User: The surface this minibinder covers is a largely helical, acidic face of a barnase inhibitor from Cytophagales. How does the starting design sit on it?

Target: MANFRVVQSDSDLKRYADFRIARIDGQKAQTFKAFYELIARELKFPDYFEFNLESLDELLNDLDWLENDKIALYITHSDAFLSQEKSETKKAELLTILDVAAEDWKWVDEEEEGITPRELVILFQPGDAFMALLDKEEFAYDPIV

Starting binder: DDEEEKEEQIEELLEEMLRFLAKVVNRLLRRAAKRFRKAFEEFEENNGEDGGDELKEKIERLFRNVAKRIFRKPEFVFDHYFRKVKKVLENQ

Predicted starting complex, target first:
């Protein structure tokens, strides 16, 4: 199942009742800066977060400060998400960071590595602009089953 | 001319892929180093009793696990960029 998952109805969210849901309201995350501030609050990022893509990548692959083993980033109002940003390349880099981080957590084995296994998924409300970006940049996504 | 534009697009995609592959490999290596340090600290907390055979086994298992993952995890990044390259090549 793809790391990006489209929420088609409220019943889909019941599948994630045991997840920590970091709510990324696209209307409040129309710029990278606003997104960084929002995700840092929702996931309790440590003080050394630098509010850039490299630091985001490092923290999403660490998560040692969080007690939750199941984490969902839920993007609401997805058409507004980063809508004030002009760089499609930078948006694609962000999406790649999310996709790769989510994929990397699938391969962690506590017994072999001594790292707490986690699950990271990206949920989103359907939106024509956001889904067109995922399609254009070749990110897979699935409905929640 | 269209071939030159396609070549430039593919070169940019390959450079981006290499940057993400380097990030994935570096992350794997940093995690391995963290685990080695943790295993060594646990060994010292037990006063290094009886020659460190347990530490040796943990280190050997760690290297074996890193070797397995170094080949598997980059495949995901490669597959993503390969799809992008195919799209450029199919575009007229």
């Amino acid at each position: 199942m793809a790391n990006f998952r489209v929420v088609q109805s409220d019943s889909d969210l019941k599948r994630y009742a045991d997840f920590r849901i970091a709510r990324i309201d696209g209307q409040k995350a129309q710029t990278f800066k606003a997104f960084y501030e929002l995700i840092a609050r929702e996931l309790k990022f440590p003080d050394y977060f630098e509010f850039n893509l490299e630091s985001l990548d490092e923290l999403l692959n660490d998560l040692d400060w969080l007690e939750n083993d199941k984490i969902a980033l839920y993007i609401t109002h997805s058409d507004a998400f980063l809508s004030q940003e002009k760089s499609e390349t930078k948006k694609a880099e962000l999406l790649t960071i999310l996709d790769v981080a989510a994929e990397d957590w699938k391969w962690v084995d506590e017994e072999e590595e001594g790292i707490t296994p986690r699950e990271l998924v990206i949920l989103f409300q359907p939106g024509d602009a956001f889904m067109a970006l995922l399609d254009k940049e070749e990110f897979a996504y699935d409905p929640i089953v | 001319d269209d071939e030159e534009e396609k070549e430039e697009q593919i070169e940019e995609l390959l450079e981006e892929m290499l940057r993400f592959l380097a990030k994935v490999v570096n992350r794997l290596l940093r995690r391995a180093a963290k685990r080695f340090r943790k295993a060594f600290e646990e060994f010292e907390e037990n006063n290094g009793e009886d020659g460190g055979d347990e530490l040796k086994e943990k280190i050997e298992r760690l290297f074996r696990n890193v070797a397995k993952r170094i080949f598997r995890k980059p495949e995901f990044v490669f597959d993503h960029y390969f799809r992008k390259v195919k799209k450029v090549l199919e575009n007229q």

Expert: All structures and binding outcomes here come from computation, not experiment. In binder helix 1, F20 rests against the target's T96 and I97, while R27 forms salt bridges with target D57 and D104. In binder helix 2, F76 covers target V100, R72 and K73 lie against target W107, and K84 and K87 pair with target E137 and E138. Each variant carries mutations in the binder and is compared with the baseline, the best design so far.

User: Estimate whether Y81L improves, impairs or maintains binding.

Expert: It likely impairs it. Binder Y81, in helix 2, only grazes target T96, yet with leucine the complex cannot be placed reliably. So light a contact hardly explains this; the ring may support the binder's own fold. Y81 stays.

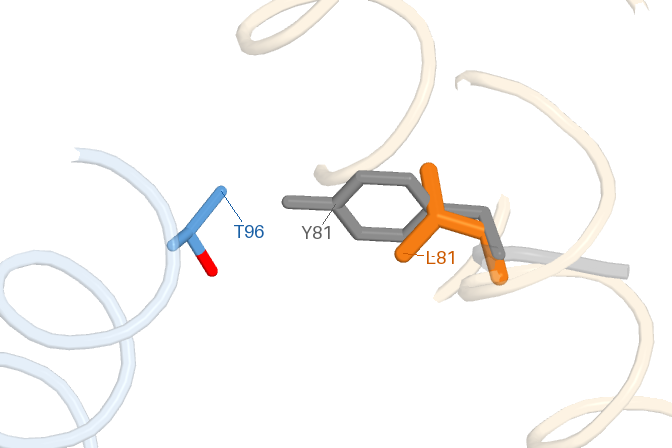
Y81L beside target T96, with the old side chain gray, the new one orange and target residues blue. Here and below, any dashes link polar atoms that lie close in one sampled model; the description keeps to bonds found in a majority of the models.

User: Does R31Q improve binding, or is it a liability?

Expert: It is predicted to improve binding. In helix 1, the arginine merely brushes target N61, W105, V108 and I115, whereas glutamine hydrogen-bonds to the N61 backbone. Binder R61 also gains a salt bridge with target E113. A shorter, neutral hydrogen-bond donor seems to fit better here, and Q31 joins the baseline.

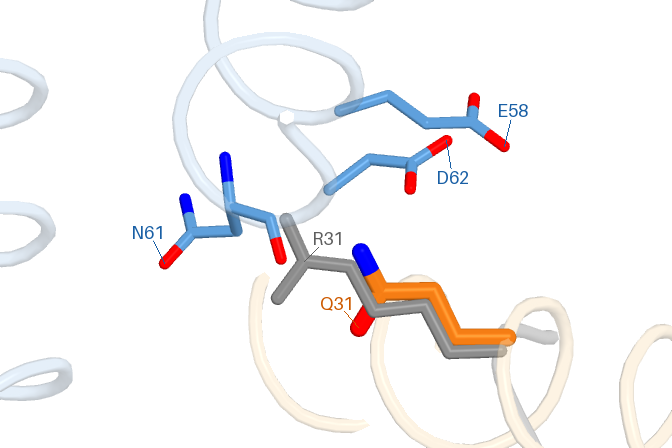
R31Q near target E58, N61 and D62, with the old binder laid onto the new pose.

User: Is V77F likely to strengthen binding?

Expert: No, it probably weakens it. The ring, in helix 2, presses on target V100, which valine scarcely reaches. However, binder H80 and K87 lose hydrogen bonds to the backbone of target E137 and D135, respectively. The added bulk may displace that end of the helix, and V77 stays.

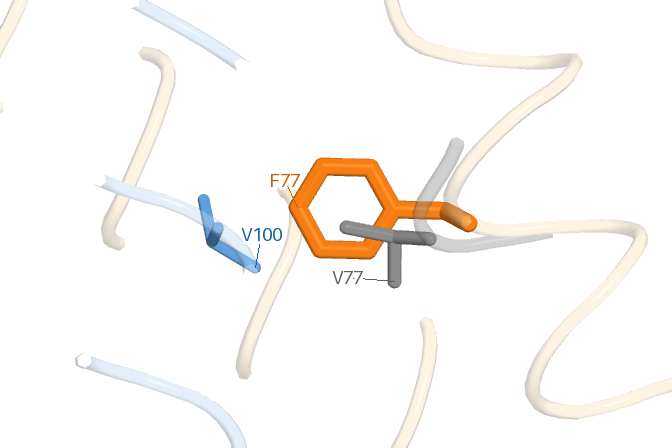
V77F beside target V100.

User: Should R35Q with N65Y bind more or less avidly than the baseline?

Expert: About equally avidly, by prediction. Q35 in helix 1 keeps the arginine's contact with target I115 but not G114, and Y65 in helix 2 trades target E112 for I115. Binder K73 gains a hydrogen bond to target N61, while binder R27 loses its salt bridge to target D104. These changes may cancel, and neither mutation is kept.

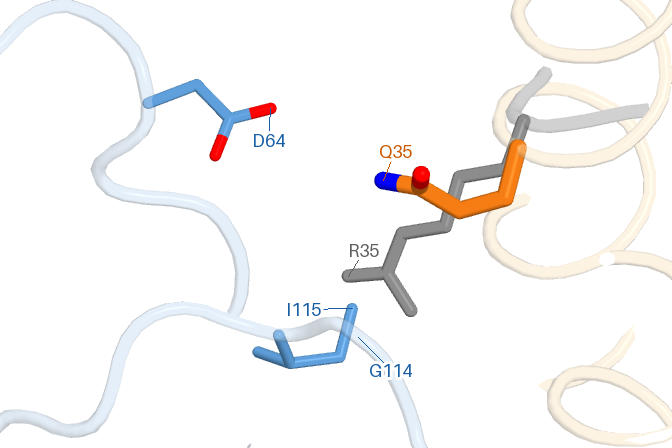
R35Q with target D64, G114 and I115.

User: Would K58R bind the target better or worse?

Expert: Neither; it is expected to bind about the same. Arginine in helix 2 makes a salt bridge with target E113, which lysine hardly reaches. An exposed charge pair may gain little over contact with water. The baseline is unchanged.

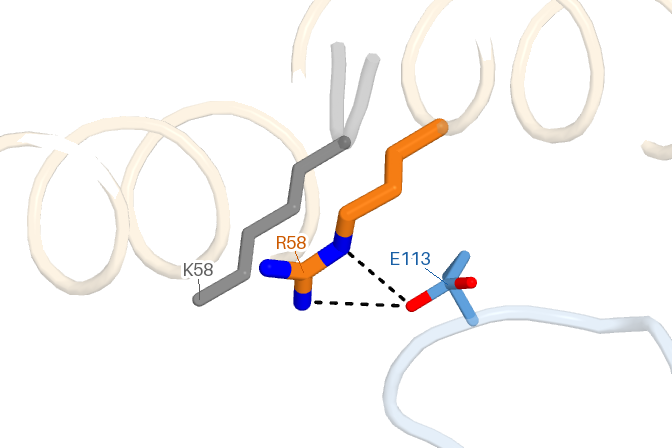
K58R beside target E113.

User: Estimate the effect of R30D together with R72D.

Expert: They likely impair binding. Position 30, in helix 1, loses its salt bridge with target E58, while D72 in helix 2 still meets target W107. Binder K23 also loses its bridge to target E93. Two reversed charges plausibly suit this acidic face poorly, but their effects cannot be separated. Both are dropped.

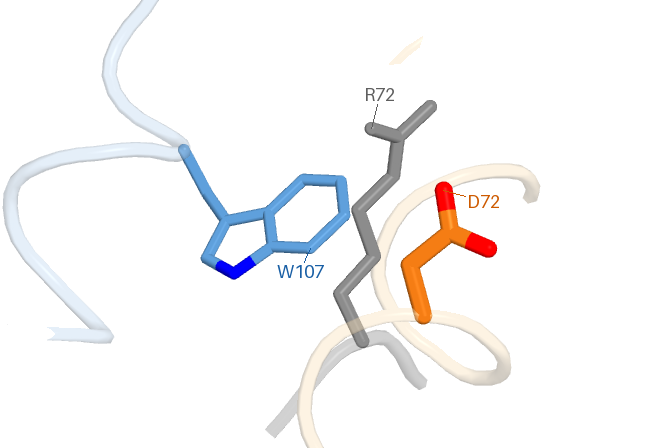
R72D beside target W107.

User: Is Q31P with K68I an improvement or a liability?

Expert: A large liability, by prediction, with no dependable docked arrangement. Proline cannot supply Q31's hydrogen bond to the backbone of target N61, and may distort helix 1. In helix 2, isoleucine replaces a lysine that skims target D109 and E112. Either could contribute, and neither is kept.

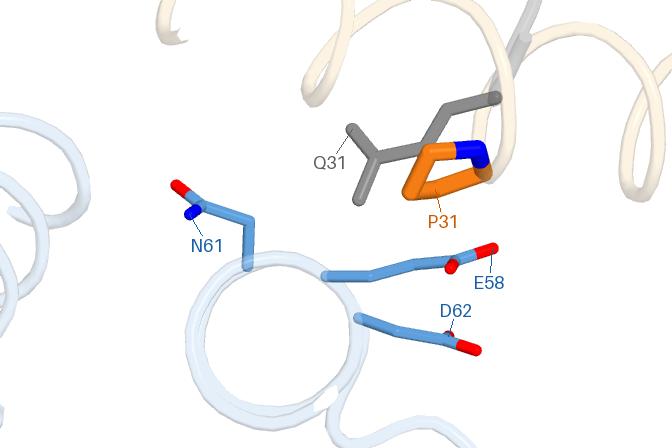
Q31P with target E58, N61 and D62.

User: Is R69D likely to strengthen binding?

Expert: Yes, likely. This helix 2 arginine has only glancing contact with target D104, V108, E112 and I115. Aspartate puts a negative charge near E112, and binder K73 loses its salt bridge to D104, so the contacts do not explain the gain. D69 enters the baseline.

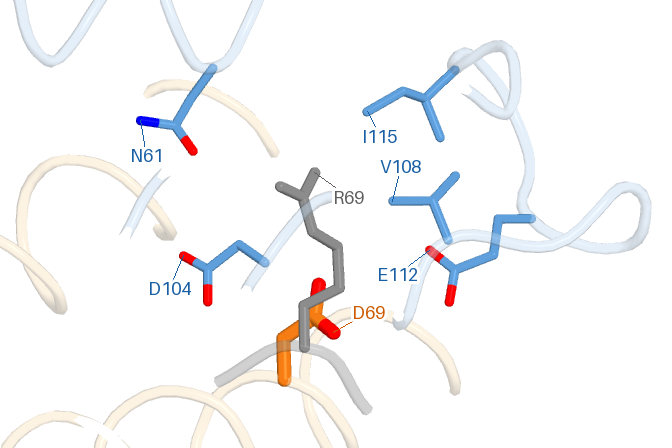
R69D among target N61, D104, V108, E112 and I115.

User: Should K84P bind more or less avidly?

Expert: Far less avidly, by prediction, and its placement on the target becomes uncertain. Binder K84 lies along target E137 and E138, forming a salt bridge with E137. Proline removes the charge and lacks the backbone NH that helix 2 needs, so it may cost both contact and shape. K84 stays.

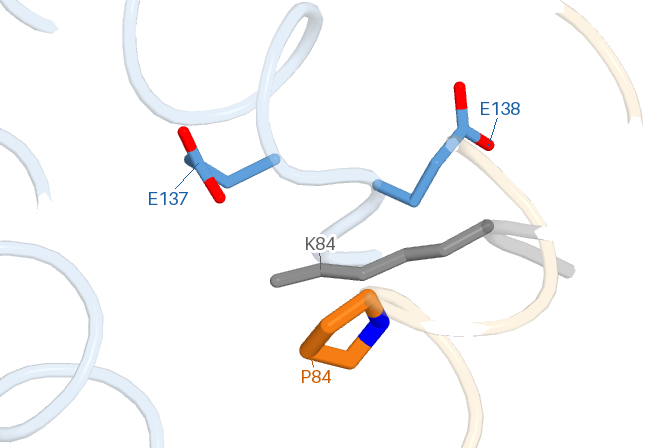
K84P near target E137 and E138, with the variant laid onto the earlier design's pose.

User: Would K23I with R72H bind better or worse than the baseline?

Expert: Far better, according to the prediction. In helix 1, I23 gives up lysine's salt bridge with target E93 and settles against target D57. In helix 2, H72 keeps contact with target W107 but loses arginine's bridge to target E112. Binder R19 and R35 now pair with E93 and E112, respectively, though binder E16 sits near the like-charged E93. Compact side chains may fit more snugly while neighbors take over the charge pairing. Neither mutation can be credited alone, and both join the baseline.

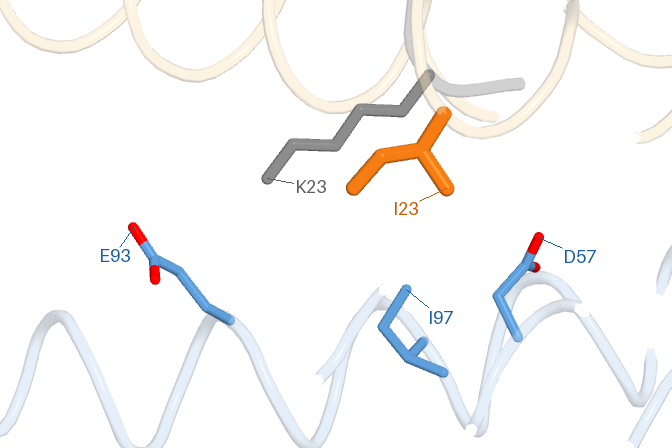
K23I with target D57, E93 and I97.

User: Estimate whether K73M improves, impairs or maintains binding.

Expert: It likely impairs it. Lysine in helix 2 lies against target D104 and W107; methionine shifts to V100, E103 and D104. Binder H72 gains hydrogen bonds, but binder R27, N65 and K68 lose theirs, and binder D69 now sits near target D104. The lysine's charge may help buffer these acids, and it stays.

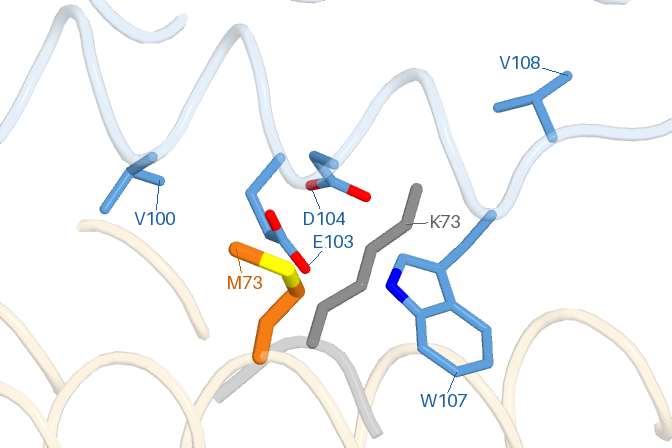
K73M among target V100, E103, D104, W107 and V108.

User: Does N47G help binding or hurt it?

Expert: Neither; it is predicted to be neutral. Position 47 lies in a binder loop, where neither residue makes lasting contact with the target. N47 is retained.

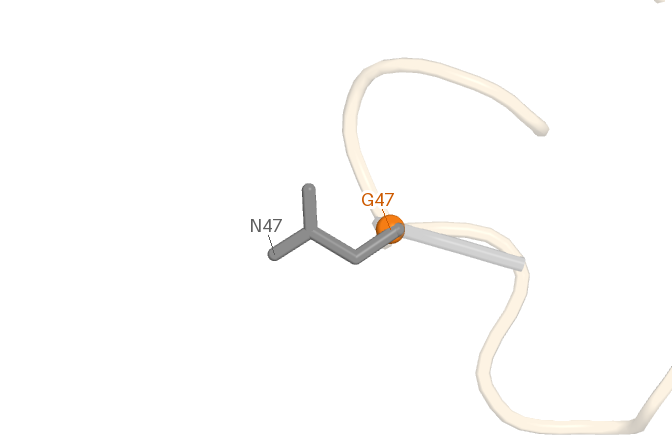
N47G, with no target residue close enough to draw.

User: Is F76W likely to strengthen binding?

Expert: No, it probably weakens it greatly. Phenylalanine in helix 2 nestles against target D99, V100 and E103, whereas tryptophan meets T96 and V100. Binder R27 loses its hydrogen bond to target N61, and binder K68 its links to target W107 and E112. Despite new contacts from binder R35 and K38, the larger ring seems to unsettle the fit. F76 stays.

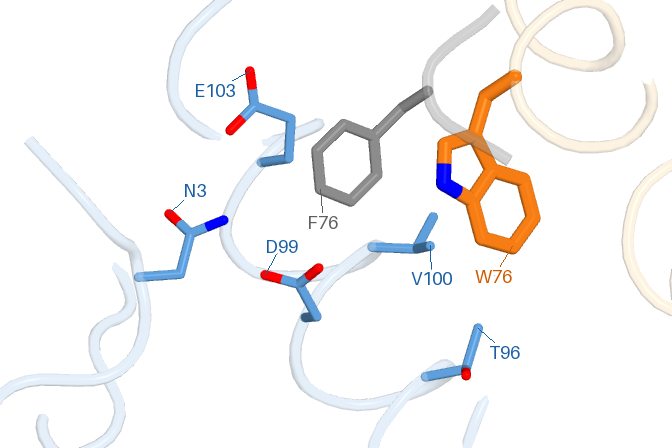
F76W among target N3, T96, D99, V100 and E103.

User: Should D69R with K73M bind more or less avidly?

Expert: About equally avidly, by prediction. M73 again meets target V100, E103 and D104, while R69 forms a salt bridge with D104 and leans on target W107. Since K73M alone fares worse, arginine appears to compensate, perhaps by restoring positive charge near D104. The best residue at 69 thus seems to depend on its neighbor. The baseline stands.

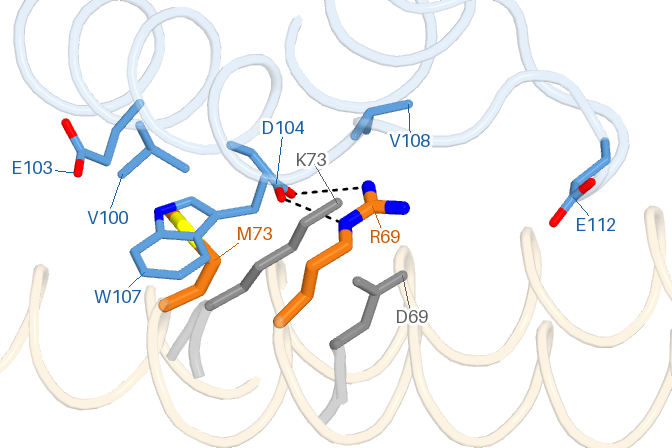
K73M and D69R among target V100, E103, D104, W107, V108 and E112.

User: Would L62H with D69R bind better or worse?

Expert: Far worse, by prediction. In helix 2, histidine loses leucine's contact with target E113. R69 only skims target D104, which pairs with binder K73 instead, and binder N65 and K68 lose hydrogen bonds to the target's backbone. Either mutation could be responsible, and both are dropped.

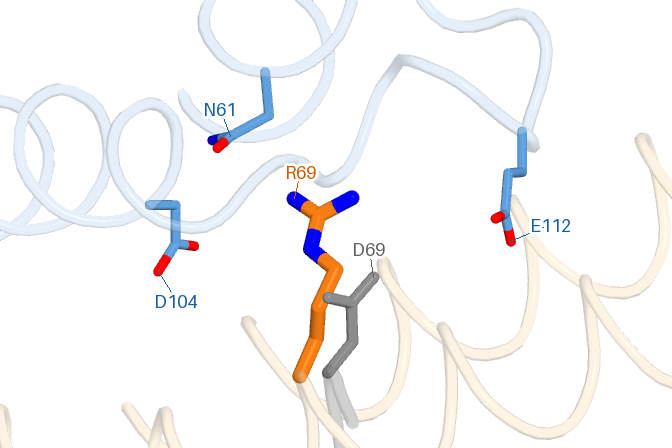
D69R with target N61, D104 and E112.

User: Estimate the effect of Q9K together with P74V.

Expert: They likely impair binding severely. Neither position 9 in helix 1 nor 74 in helix 2 steadily touches the target, before or after. Yet binder L62 and N65 lose contacts with target E113, and binder K73 leaves target W107. An altered helix shape is one possible cause, but the mutations are not tested separately. Neither is kept.

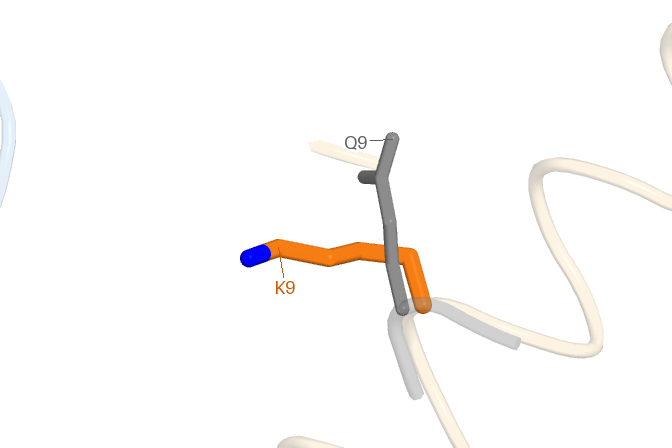
Q9K, with no target residue close enough to draw.

User: Is E16S with K73M an improvement or a liability?

Expert: A predicted liability. Serine in helix 1 removes a negative charge near target E93 and hardly contacts it. M73 again abandons target W107, with the same hydrogen bonds lost as for K73M alone. Easing the repulsion does not appear to rescue methionine, and the baseline stands.

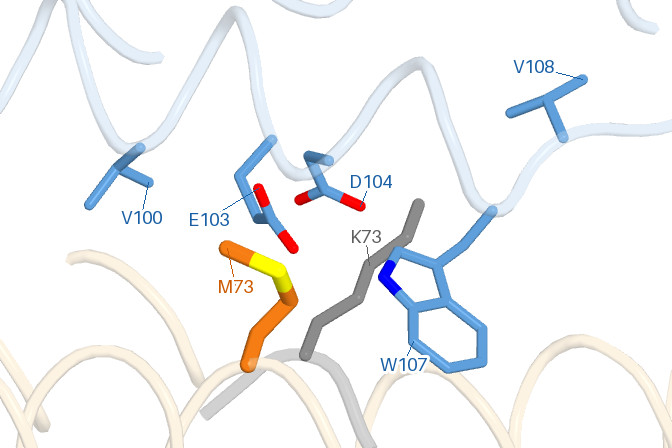
K73M, in the variant with E16S, among target V100, E103, D104, W107 and V108.

User: Is M17L likely to strengthen binding?

Expert: No, it is probably neutral. Both side chains are hydrophobic and suit helix 1, and neither holds a contact with the target. M17 stays.

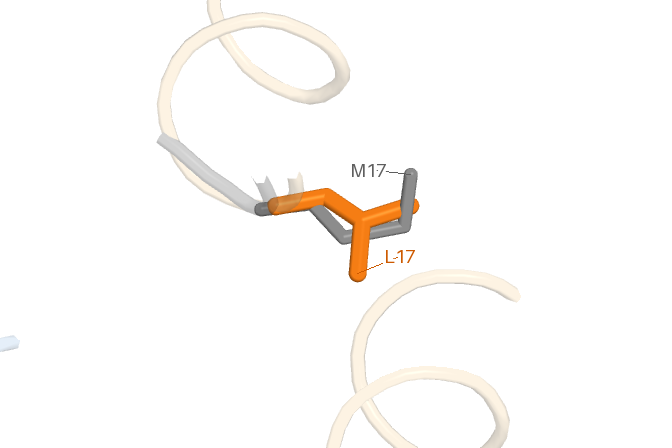
M17L, with no target residue close enough to draw.

User: Which design is best overall, and what does this target want?

Expert: The best carries K23I, R31Q, R69D and R72H. It is predicted to bind far better than the start, with a confidently modelled interface.

Final binder: DDEEEKEEQIEELLEEMLRFLAIVVNRLLRQAAKRFRKAFEEFEENNGEDGGDELKEKIERLFRNVAKDIFHKPEFVFDHYFRKVKKVLENQ

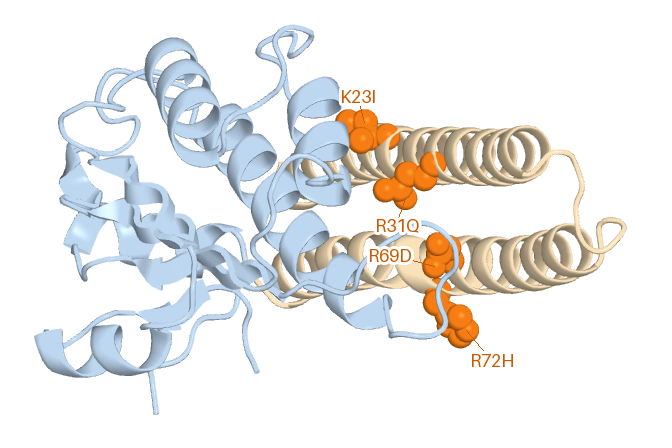
The final complex, with the target pale blue, the binder pale orange and side chains that differ from the start as orange spheres.

The predictions favor well-fitted hydrophobic contacts flanked by positive charges. Binder F20 covers target T96 and I97, and F76 covers target V100, where phenylalanine is preferred to tryptophan. Binder R27, R30, K84 and K87 pair with the target's acids, and a positive side chain near target D104 appears useful, preferably K73 alongside D69.

Extra positive charge is not always favored, however. The predictions prefer glutamine at binder position 31, reaching the backbone of target N61, and the combination of I23 against target D57 with H72 against target W107.

They disfavor more bulk at binder positions 76 and 77, leucine at 81, proline at 84, and aspartates at both 30 and 72. The paired changes Q31P with K68I, L62H with D69R, and Q9K with P74V are also best avoided, the last showing that even residues off the interface can matter to predicted binding.